The target is a DUF3168 domain-containing protein from bacteria, and the binder is a designed miniprotein of 90 residues. The surface it covers is largely a sheet: target strand residues W48, E57, Q97, V98, V99, L100, T124 and I126 form a mostly greasy floor. Around it lie the loop residues T50, T52, I53, E88, P89, V91, L92, E95 and T128, with Q86 and R87 in a helix.

Structures and binding outcomes here are all computed, not measured, and may be mistaken.

Target sequence: MKRSPVSPLNKALFERLKSQMVAPVYDHVPAGKKAPYVVLTDTAAQGWTTKTISGAEVTATIKIISEYQGDKEVAELCDRAISAIQREPLVLTDEWQVVLSNVDSHAVERLETHREATVTFKFTIIDTEE

Starting binder sequence: SRFEAAVKVDDGYRIDIEIEEKPEEFHAKFYLKDPDGEDVEPAVELIIPKSRVPSKEKLYKFLEKIAIVIAKEYGVDADNISFEFFDEDN

In silico complex, binder last:
Amino acid sequence: MKRSPVSPLNKALFERLKSQMVAPVYDHVPAGKKAPYVVLTDTAAQGWTTKTISGAEVTATIKIISEYQGDKEVAELCDRAISAIQREPLVLTDEWQVVLSNVDSHAVERLETHREATVTFKFTIIDTEE
Amino acid sequence: SRFEAAVKVDDGYRIDIEIEEKPEEFHAKFYLKDPDGEDVEPAVELIIPKSRVPSKEKLYKFLEKIAIVIAKEYGVDADNISFEFFDEDN
Repeated sequence: MKRSPVSPLNKALFERLKSQMVAPVYDHVPAGKKAPYVVLTDTAAQGWTTKTISGAEVTATIKIISEYQGDKEVAELCDRAISAIQREPLVLTDEWQVVLSNVDSHAVERLETHREATVTFKFTIIDTEE
Repeated sequence: SRFEAAVKVDDGYRIDIEIEEKPEEFHAKFYLKDPDGEDVEPAVELIIPKSRVPSKEKLYKFLEKIAIVIAKEYGVDADNISFEFFDEDN
């Protein structure tokens, strides 16, 4: 892999989530911030090539934090985040093209004082430079 | 305006493509069909900025490239391909 789509993808994810979510969106775990909020946590890319195409499989993980007693708020935020990313194709900068975009997994953890949802998206992205 | 194309790939599979032209971009939907003409997966939607495909020739090559990637991601070989473009006014 001669270059990575991770930064263009993270930028597009951040912008889409900030525009569509009703809760604040952070690109790092915030200190002292009040729930609910959304955090982009991890992005991992595995590159591949053919004779004519260079691309990557990219996994991006977000976390959603809710202090509401019960699952309603975190479930609604999770559904909204999935819709934000999946309802309309992402357009990346720097000559990268998203081809496939799917929810790979999502789960809710019930912790002592809050709920934490983890949503993982999987993207197939090709390098269109040249 | 709206256009259609198709990419035949290996083993009788094909990808039908619906393209809608917008002012700055193309919106494309790709449908992977099995040899019986049935949809294999949900349609794949993507947006192609016109700056990346400044001519119809580059658009066609780009659509073919995308179809090959989709086919391979769903486990269909794309070693023998053919591209066909359909004018909707035809």

The binder met this surface with two elements. On its fourth strand, V44 touched target L100, L46 touched V99, and I47 lay against P89 and V91 while its backbone hydrogen-bonded to Q97. On its first helix, F62, K65, I66, V69, I70, E73 and Y74 faced the sheet. Between them, loop residue R52 paired with target E95. Each round compared replacements with the working design, the best found so far.

## Round 1: positions 45 and 46

The first round looked at E to L at position 45 together with L to K at position 46, neighbours on the binder's fourth strand. The predicted call was a large loss of binding, so the working design stayed as it was. Before, E45 only grazed target P89, while L46 rested against V99. The model could not place the double variant reliably, so its new contacts are unknown. A charged K facing greasy V99 may have been part of the trouble, but the two replacements were not separated.

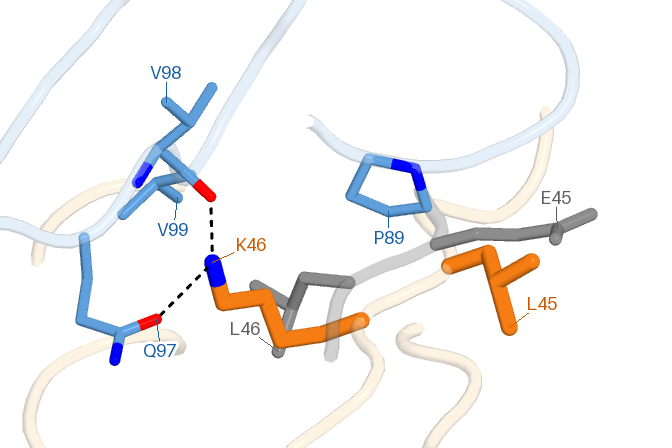
Close-up of L to K at 46 and E to L at 45, old side chains gray and new ones orange, with target residues P89, Q97, V98 and V99 in blue. Only one of the repeated predictions is pictured each time, with dashes for its possible hydrogen bonds; the text counts only contacts that most of the models share.

## Round 2: positions 13 and 46

So, Y to E at position 13 plus L to P at position 46, versus the working design: the variant was predicted to bind far weaker, and it was set aside. Position 13, on the second strand, had no steady target contact either way. At 46, the firm contact with V99 gave way to light touches on P89, Q97 and V98. R52 also lost its salt bridge with E95, and K65 and I66 lost I126. P cannot donate a backbone hydrogen bond, which may have disturbed the strand, though the pairing leaves that unproven.

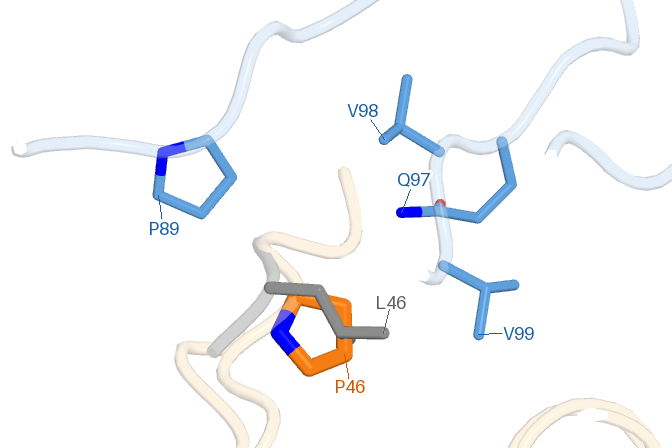
Close-up of L to P at 46, with target residues P89, Q97, V98 and V99.

## Round 3: position 49

With P to D at position 49 in place, the target was predicted to be engaged far worse than by the working design, which was kept. P49 sits on the binder's fourth strand and had lightly touched target V91; D49 held no steady contact. Elsewhere, R52 lost its salt bridge with E95, K65 lost I126 and I66 lost V99. A charged D is probably a poor neighbour for greasy V91.

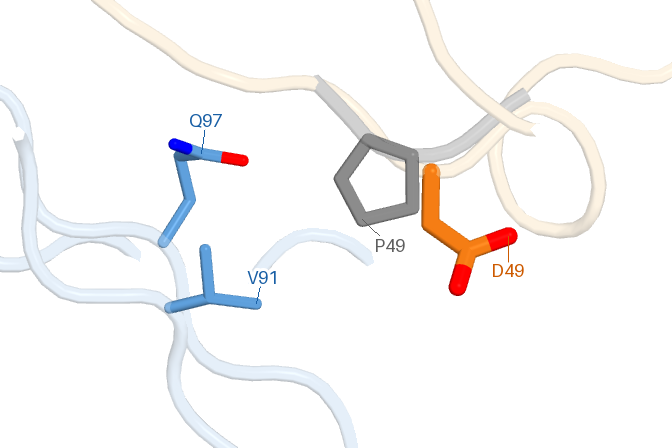
Close-up of P to D at 49, with target residues V91 and Q97.

## Round 4: position 74

What Y to E at position 74 did, basically, was reduce predicted binding by a wide margin, and the working design was unchanged. Y74, on the first helix, had rested against target L100. E74 made no steady contact, R52 no longer lay against E95, and K65 lost I126. The likely reason is that a charged side chain offers greasy L100 little.

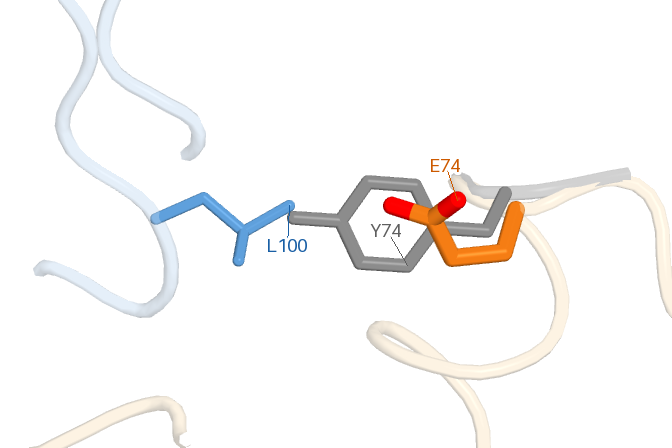
Close-up of Y to E at 74, with target residue L100.

## Round 5: position 73

Next came E to D at position 73, one helix residue earlier. The predicted call was again a large loss of binding, and the variant was dropped. E73 had touched L100 and T124 despite sitting near the target's E57, which carries the same negative charge. D73 kept the charge and L100 but lost T124, and R52 lost both its packing and its salt bridge with E95. D is shorter than E, which may explain the lost reach.

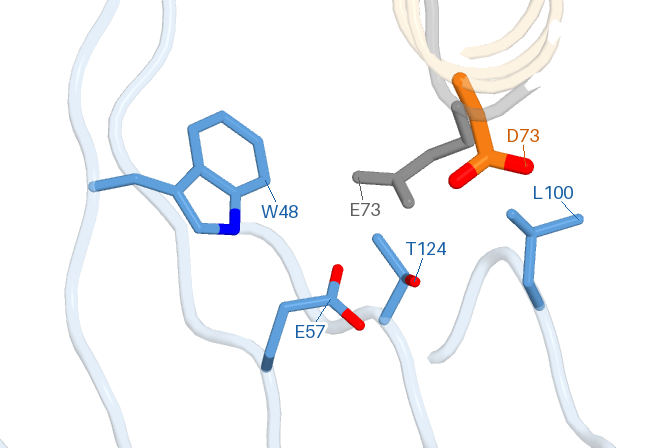
Close-up of E to D at 73, with target residues W48, E57, L100 and T124.

## Round 6: positions 46 and 47

So, L to Y at position 46 with I to V at position 47, versus the working design: the pair was predicted to bind far weaker, and the working design stood. L46 had covered V99; I47 had touched P89 and V91, with its backbone bonded to Q97. The variant's placement was too uncertain to read contacts from. The larger, aromatic Y may have fitted badly, but the smaller V changed at the same time, so neither can be blamed alone.

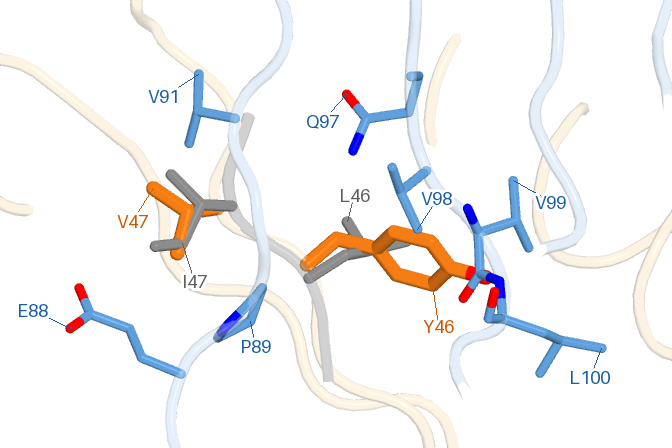
Close-up of L to Y at 46 and I to V at 47, the variant laid onto the earlier design's pose, with target residues E88, P89, V91, Q97, V98, V99 and L100.

## Round 7: position 73

With E to M at position 73 in place, the target was predicted to be engaged far worse than by the working design, which carried on unchanged. M73 has no charge to set against target E57, and it kept both L100 and T124. V44 even gained V99, while Y74 lost L100. These contacts do not explain so large a loss. They do suggest that holding T124 was not enough at this position.

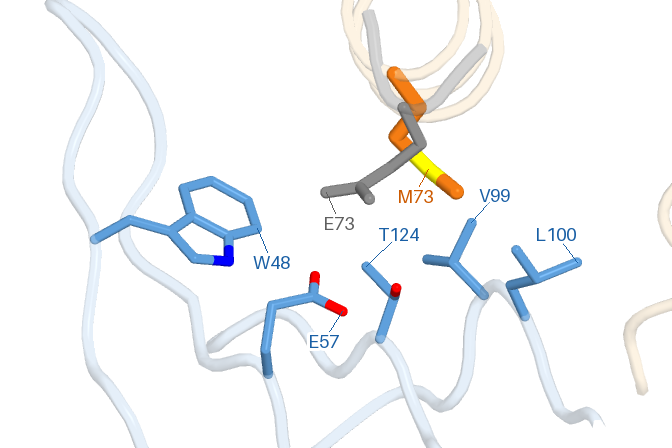
Close-up of E to M at 73, with target residues W48, E57, V99, L100 and T124.

## Round 8: position 69

What V to W at position 69 did, basically, was reduce predicted binding heavily; it was not adopted. V69 sits mid-helix and had touched target I53, V99 and I126. W69 kept those and added W48, L100 and T124. Yet V44 lost L100, K65 lost I126, and the backbone hydrogen bond from I47 to Q97 disappeared. The bulky W probably took up room that the neighbouring contacts needed.

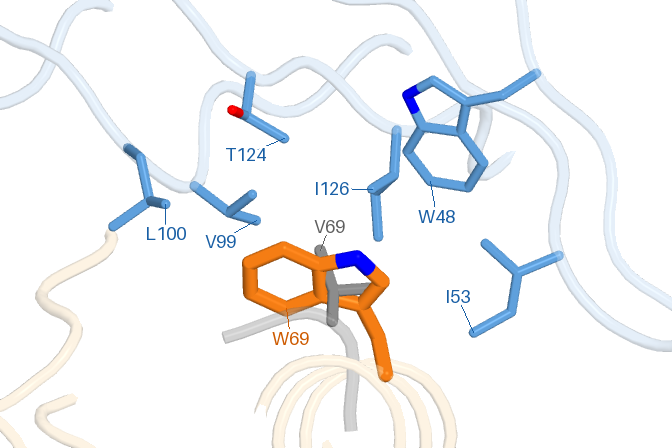
Close-up of V to W at 69, with target residues W48, I53, V99, L100, T124 and I126.

## Round 9: position 66

This round looked at I to R at position 66. The predicted call was a large loss of binding, and the working design remained. I66, on the helix face toward the sheet, had rested against V99 and I126, both greasy. The model gave no dependable placement for R66. Putting a long, charged side chain where a greasy one had been is the likely problem.

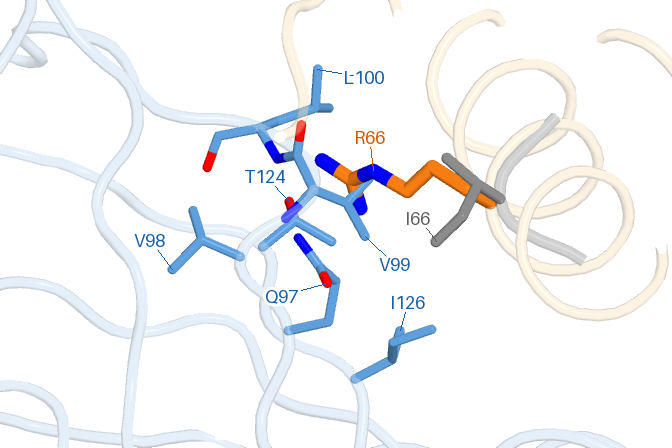
Close-up of I to R at 66, the variant laid onto the earlier design's pose, with target residues Q97, V98, V99, L100, T124 and I126.

## Round 10: position 74

So, Y to P at position 74, versus the working design: the variant was predicted to bind weaker, a plain loss, and it was not kept. As with E74 earlier, the contact with L100 was gone. This time V69 also lost I53 and I126, and K65 lost I126, while I68 gained I53. P tends to disrupt helices, which may be why neighbours on the same helix shifted.

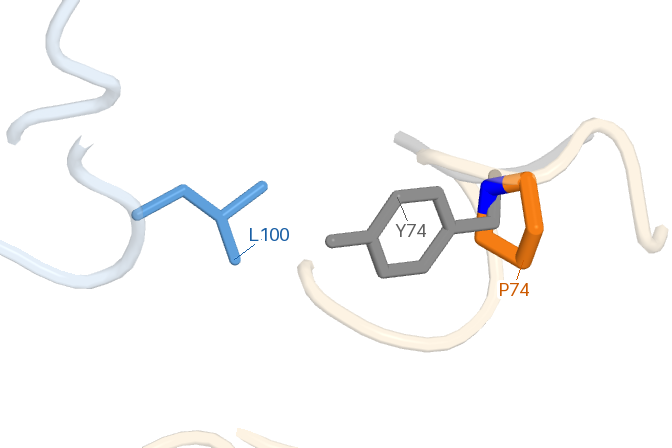
Close-up of Y to P at 74, with target residue L100.

## Round 11: position 62

With F to R at position 62 in place, the target was predicted to be engaged better than by the working design, a plain gain, so R62 was carried forward. F62, on the first helix, had touched target Q97 and T128; R62 kept T128. I66 gained Q97 and P49 gained V91, but R52 lost its salt bridge with E95, I66 lost I126, and Y74 lost L100. A polar, charged R may simply suit this polar edge better than F's greasy ring.

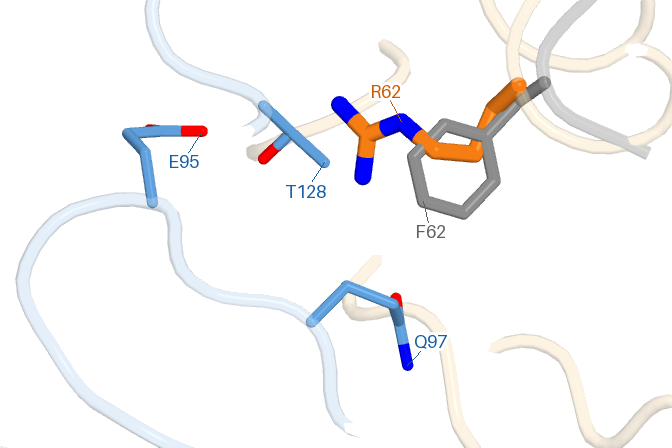
Close-up of F to R at 62, with target residues E95, Q97 and T128.

## Round 12: positions 45 and 52

What E to R at position 45 and R to Q at position 52 did together, basically, was boost predicted binding, again plainly, and both joined the working design. E45 had only brushed P89; the R45 side chain hydrogen-bonded to the backbone of target Q86 and R87. In the loop, R52 had bonded to the backbone of L92 and W96; Q52 gave that up but stayed against E95. R62 gained a hydrogen bond to Q97. The new bonds from R45 may have helped, but this round did not test the two replacements apart.

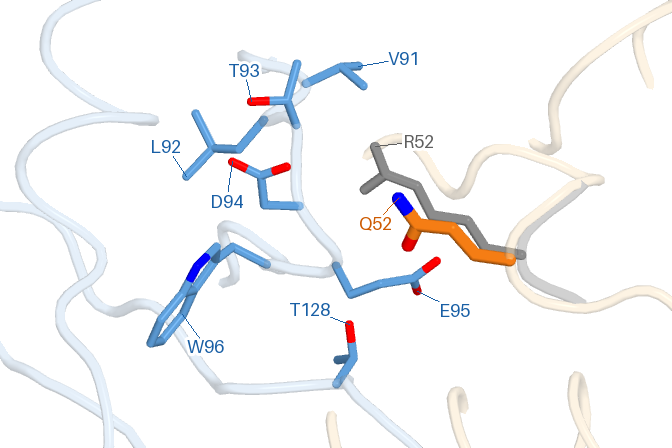
Close-up of R to Q at 52, with target residues V91, L92, T93, D94, E95, W96 and T128.

## Round 13: positions 57 and 82

The next pair was E to R at the binder's own position 57, on the first helix, and S to T at position 82, on its fifth strand. The predicted call was no real change in binding, so the working design was retained. Neither position had a steady target contact before or after, which fits the flat result. Small gains appeared elsewhere: Q52 bonded to the backbone of L92, and R62 lay against Q97.

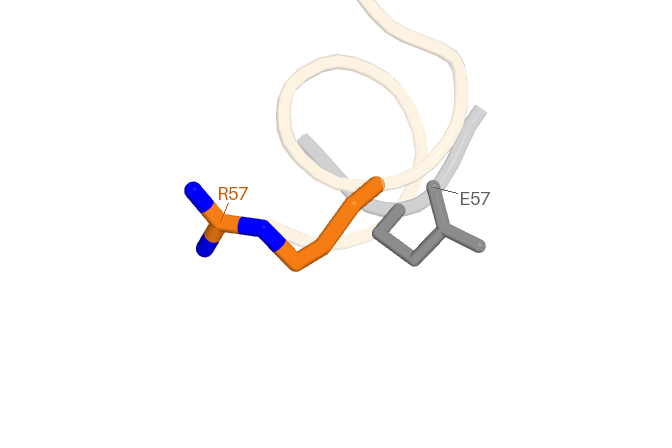
Close-up of E to R at binder position 57, where no target residue is near enough to be drawn.

## Round 14: position 65

So, K to L at position 65, versus the working design: the two were predicted to bind about equally, and K65 was kept. Both side chains rested against target I53 from the helix. The contact probably relies on the carbon chain that K and L both have, not on K's charge.

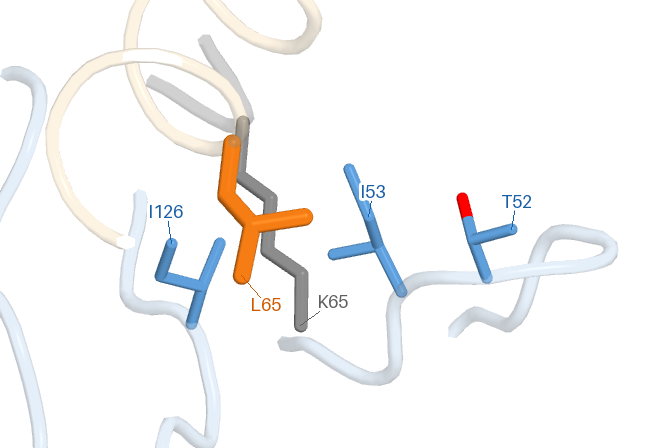
Close-up of K to L at 65, with target residues T52, I53 and I126.

## Round 15: positions 36 and 46

With D to N at position 36 and L to A at position 46 in place, the target was predicted to be engaged about as well as by the working design, which did not change. Loop position 36 made no steady contact in either form. By this stage L46 only skimmed P89, Q97, V98 and V99, and A46 still skimmed the first three. With so little contact to lose, a smaller side chain may have cost little.

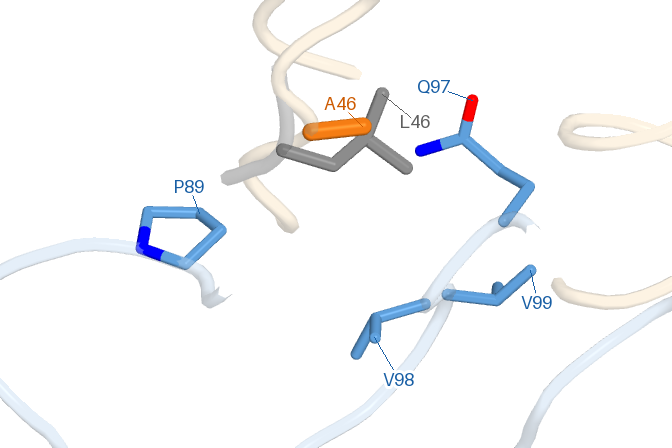
Close-up of L to A at 46, with target residues P89, Q97, V98 and V99.

## Round 16: positions 46 and 65

What L to F at position 46 and K to R at position 65 did, basically, was reduce predicted binding, a plain loss, and neither was adopted. F46 settled against V99. R65 kept I53 and formed a salt bridge with target E130. Yet V44 lost L100, R45 lost its bond to Q86, and I47 lost its backbone bond to Q97. Bulky F46 may have disturbed its strand neighbours, but R65 changed too.

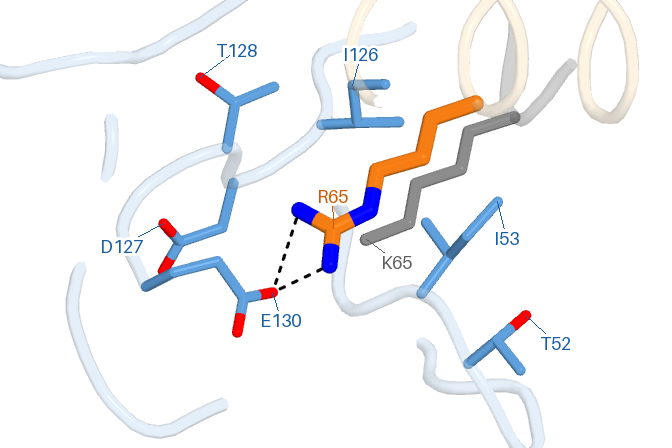
Close-up of K to R at 65, with target residues T52, I53, I126, D127, T128 and E130.

## Round 17: positions 52 and 62

This round paired Q to M at position 52 with R to Y at position 62. The predicted call was a large loss of binding, leaving the working design in place. M52 swapped E95 for D94 and T128. Y62 kept a bond to Q97 and lay against Q97 and T128, but lost R62's bond to T128. I47 left E88, P49 left V91, and I66 left Q97. Greasy M beside acidic D94 is a plausible weakness, though the share of each replacement is unknown.

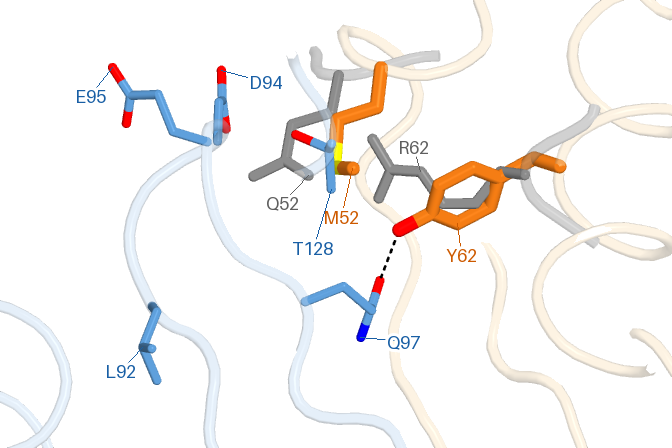
Close-up of R to Y at 62 and Q to M at 52, with target residues L92, D94, E95, Q97 and T128.

## Round 18: positions 44 and 46

So, V to A at position 44 with L to V at position 46, versus the working design: they were predicted to bind about the same, and the working design was left alone. A44 merely skimmed V99 and L100, where V44 had rested firmly on L100. V46, in turn, made firmer contact with V99 than L46 had. One greasy contact may have made up for the other.

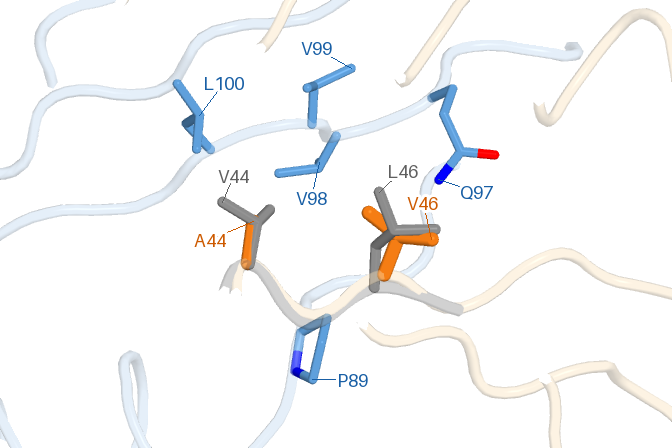
Close-up of L to V at 46 and V to A at 44, with target residues P89, Q97, V98, V99 and L100.

## Round 19: positions 62 and 73

With R to K at position 62 and E to M at position 73 in place, the target was predicted to be engaged worse than by the working design, a plain loss, and the pair was rejected. K62 kept T128 and gained a salt bridge with E95, but lost the bond to Q97. M73 touched V99 and L100. V44 lost L100, I66 lost V99, and I47 lost its backbone bond to Q97. K has fewer hydrogen-bonding groups than R, which may matter beside Q97, but M73 clouds the comparison.

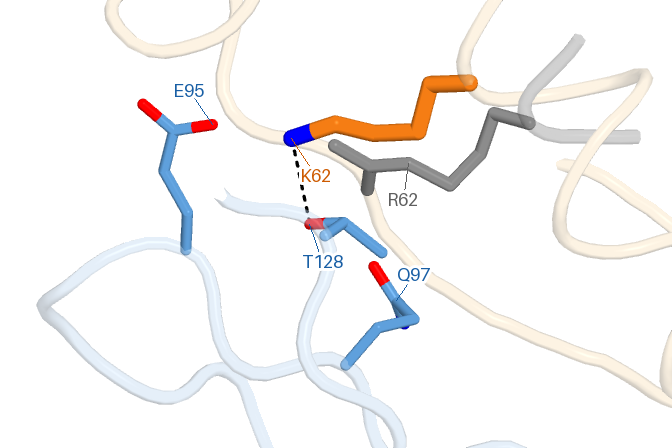
Close-up of R to K at 62, with target residues E95, Q97 and T128.

## The design at the end

The best design overall was the one from round 12, with R62, R45 and Q52. Its predicted binding was far better than the starting design's.

Final binder sequence: SRFEAAVKVDDGYRIDIEIEEKPEEFHAKFYLKDPDGEDVEPAVRLIIPKSQVPSKEKLYKRLEKIAIVIAKEYGVDADNISFEFFDEDN

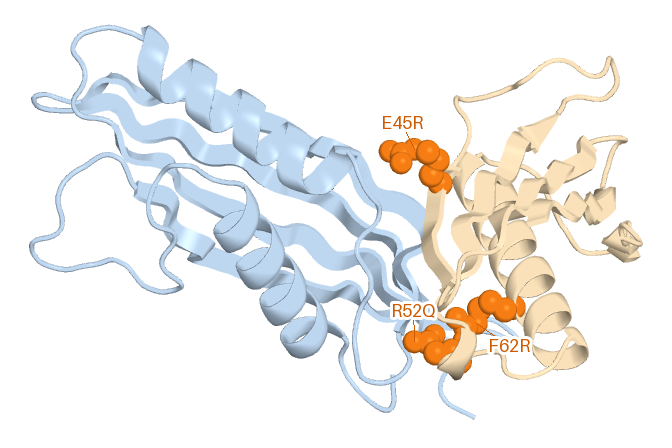
The whole final complex, target pale blue and binder pale orange, with the side chains that differ from the start shown as orange spheres.

## What this target asks of a binder

The predictions favor a greasy helix face over the target's sheet. I66 and V69 carry much of it, against V99 and I53: a charged R at 66 and a bulky W at 69 were each predicted to cost a great deal alone. Position 65 seems to need only to cover I53, and L served as well as K.

At the polar edge near Q97 and T128, R at position 62 was predicted to be better than F. Y and K there accompanied losses, but always with a second replacement. R45, reaching the backbone of Q86 and R87, is worth keeping with Q52, since the predicted gain came from the pair.

On the strand, I47 touches E88, P89 and V91 and bonds to Q97 through its backbone; V was tried there only beside Y46, so its own effect is unknown. P49 is favored near V91, where D did badly. Position 46 tolerated A and V in the later design, each with a partner, while K, P, Y and F all came in losing pairs. V44 could shrink to A when V46 came with it.

E73 is best left alone: D and M each lowered predicted binding greatly, for reasons the contacts do not settle. At position 74, avoid E and P, although Y's contact with L100 was absent from the best design. In short, the predictions favor greasy, well-sized side chains over the sheet and polar, hydrogen-bonding ones at its rim, and, E73 aside, they warn against new charge or excess bulk in the middle.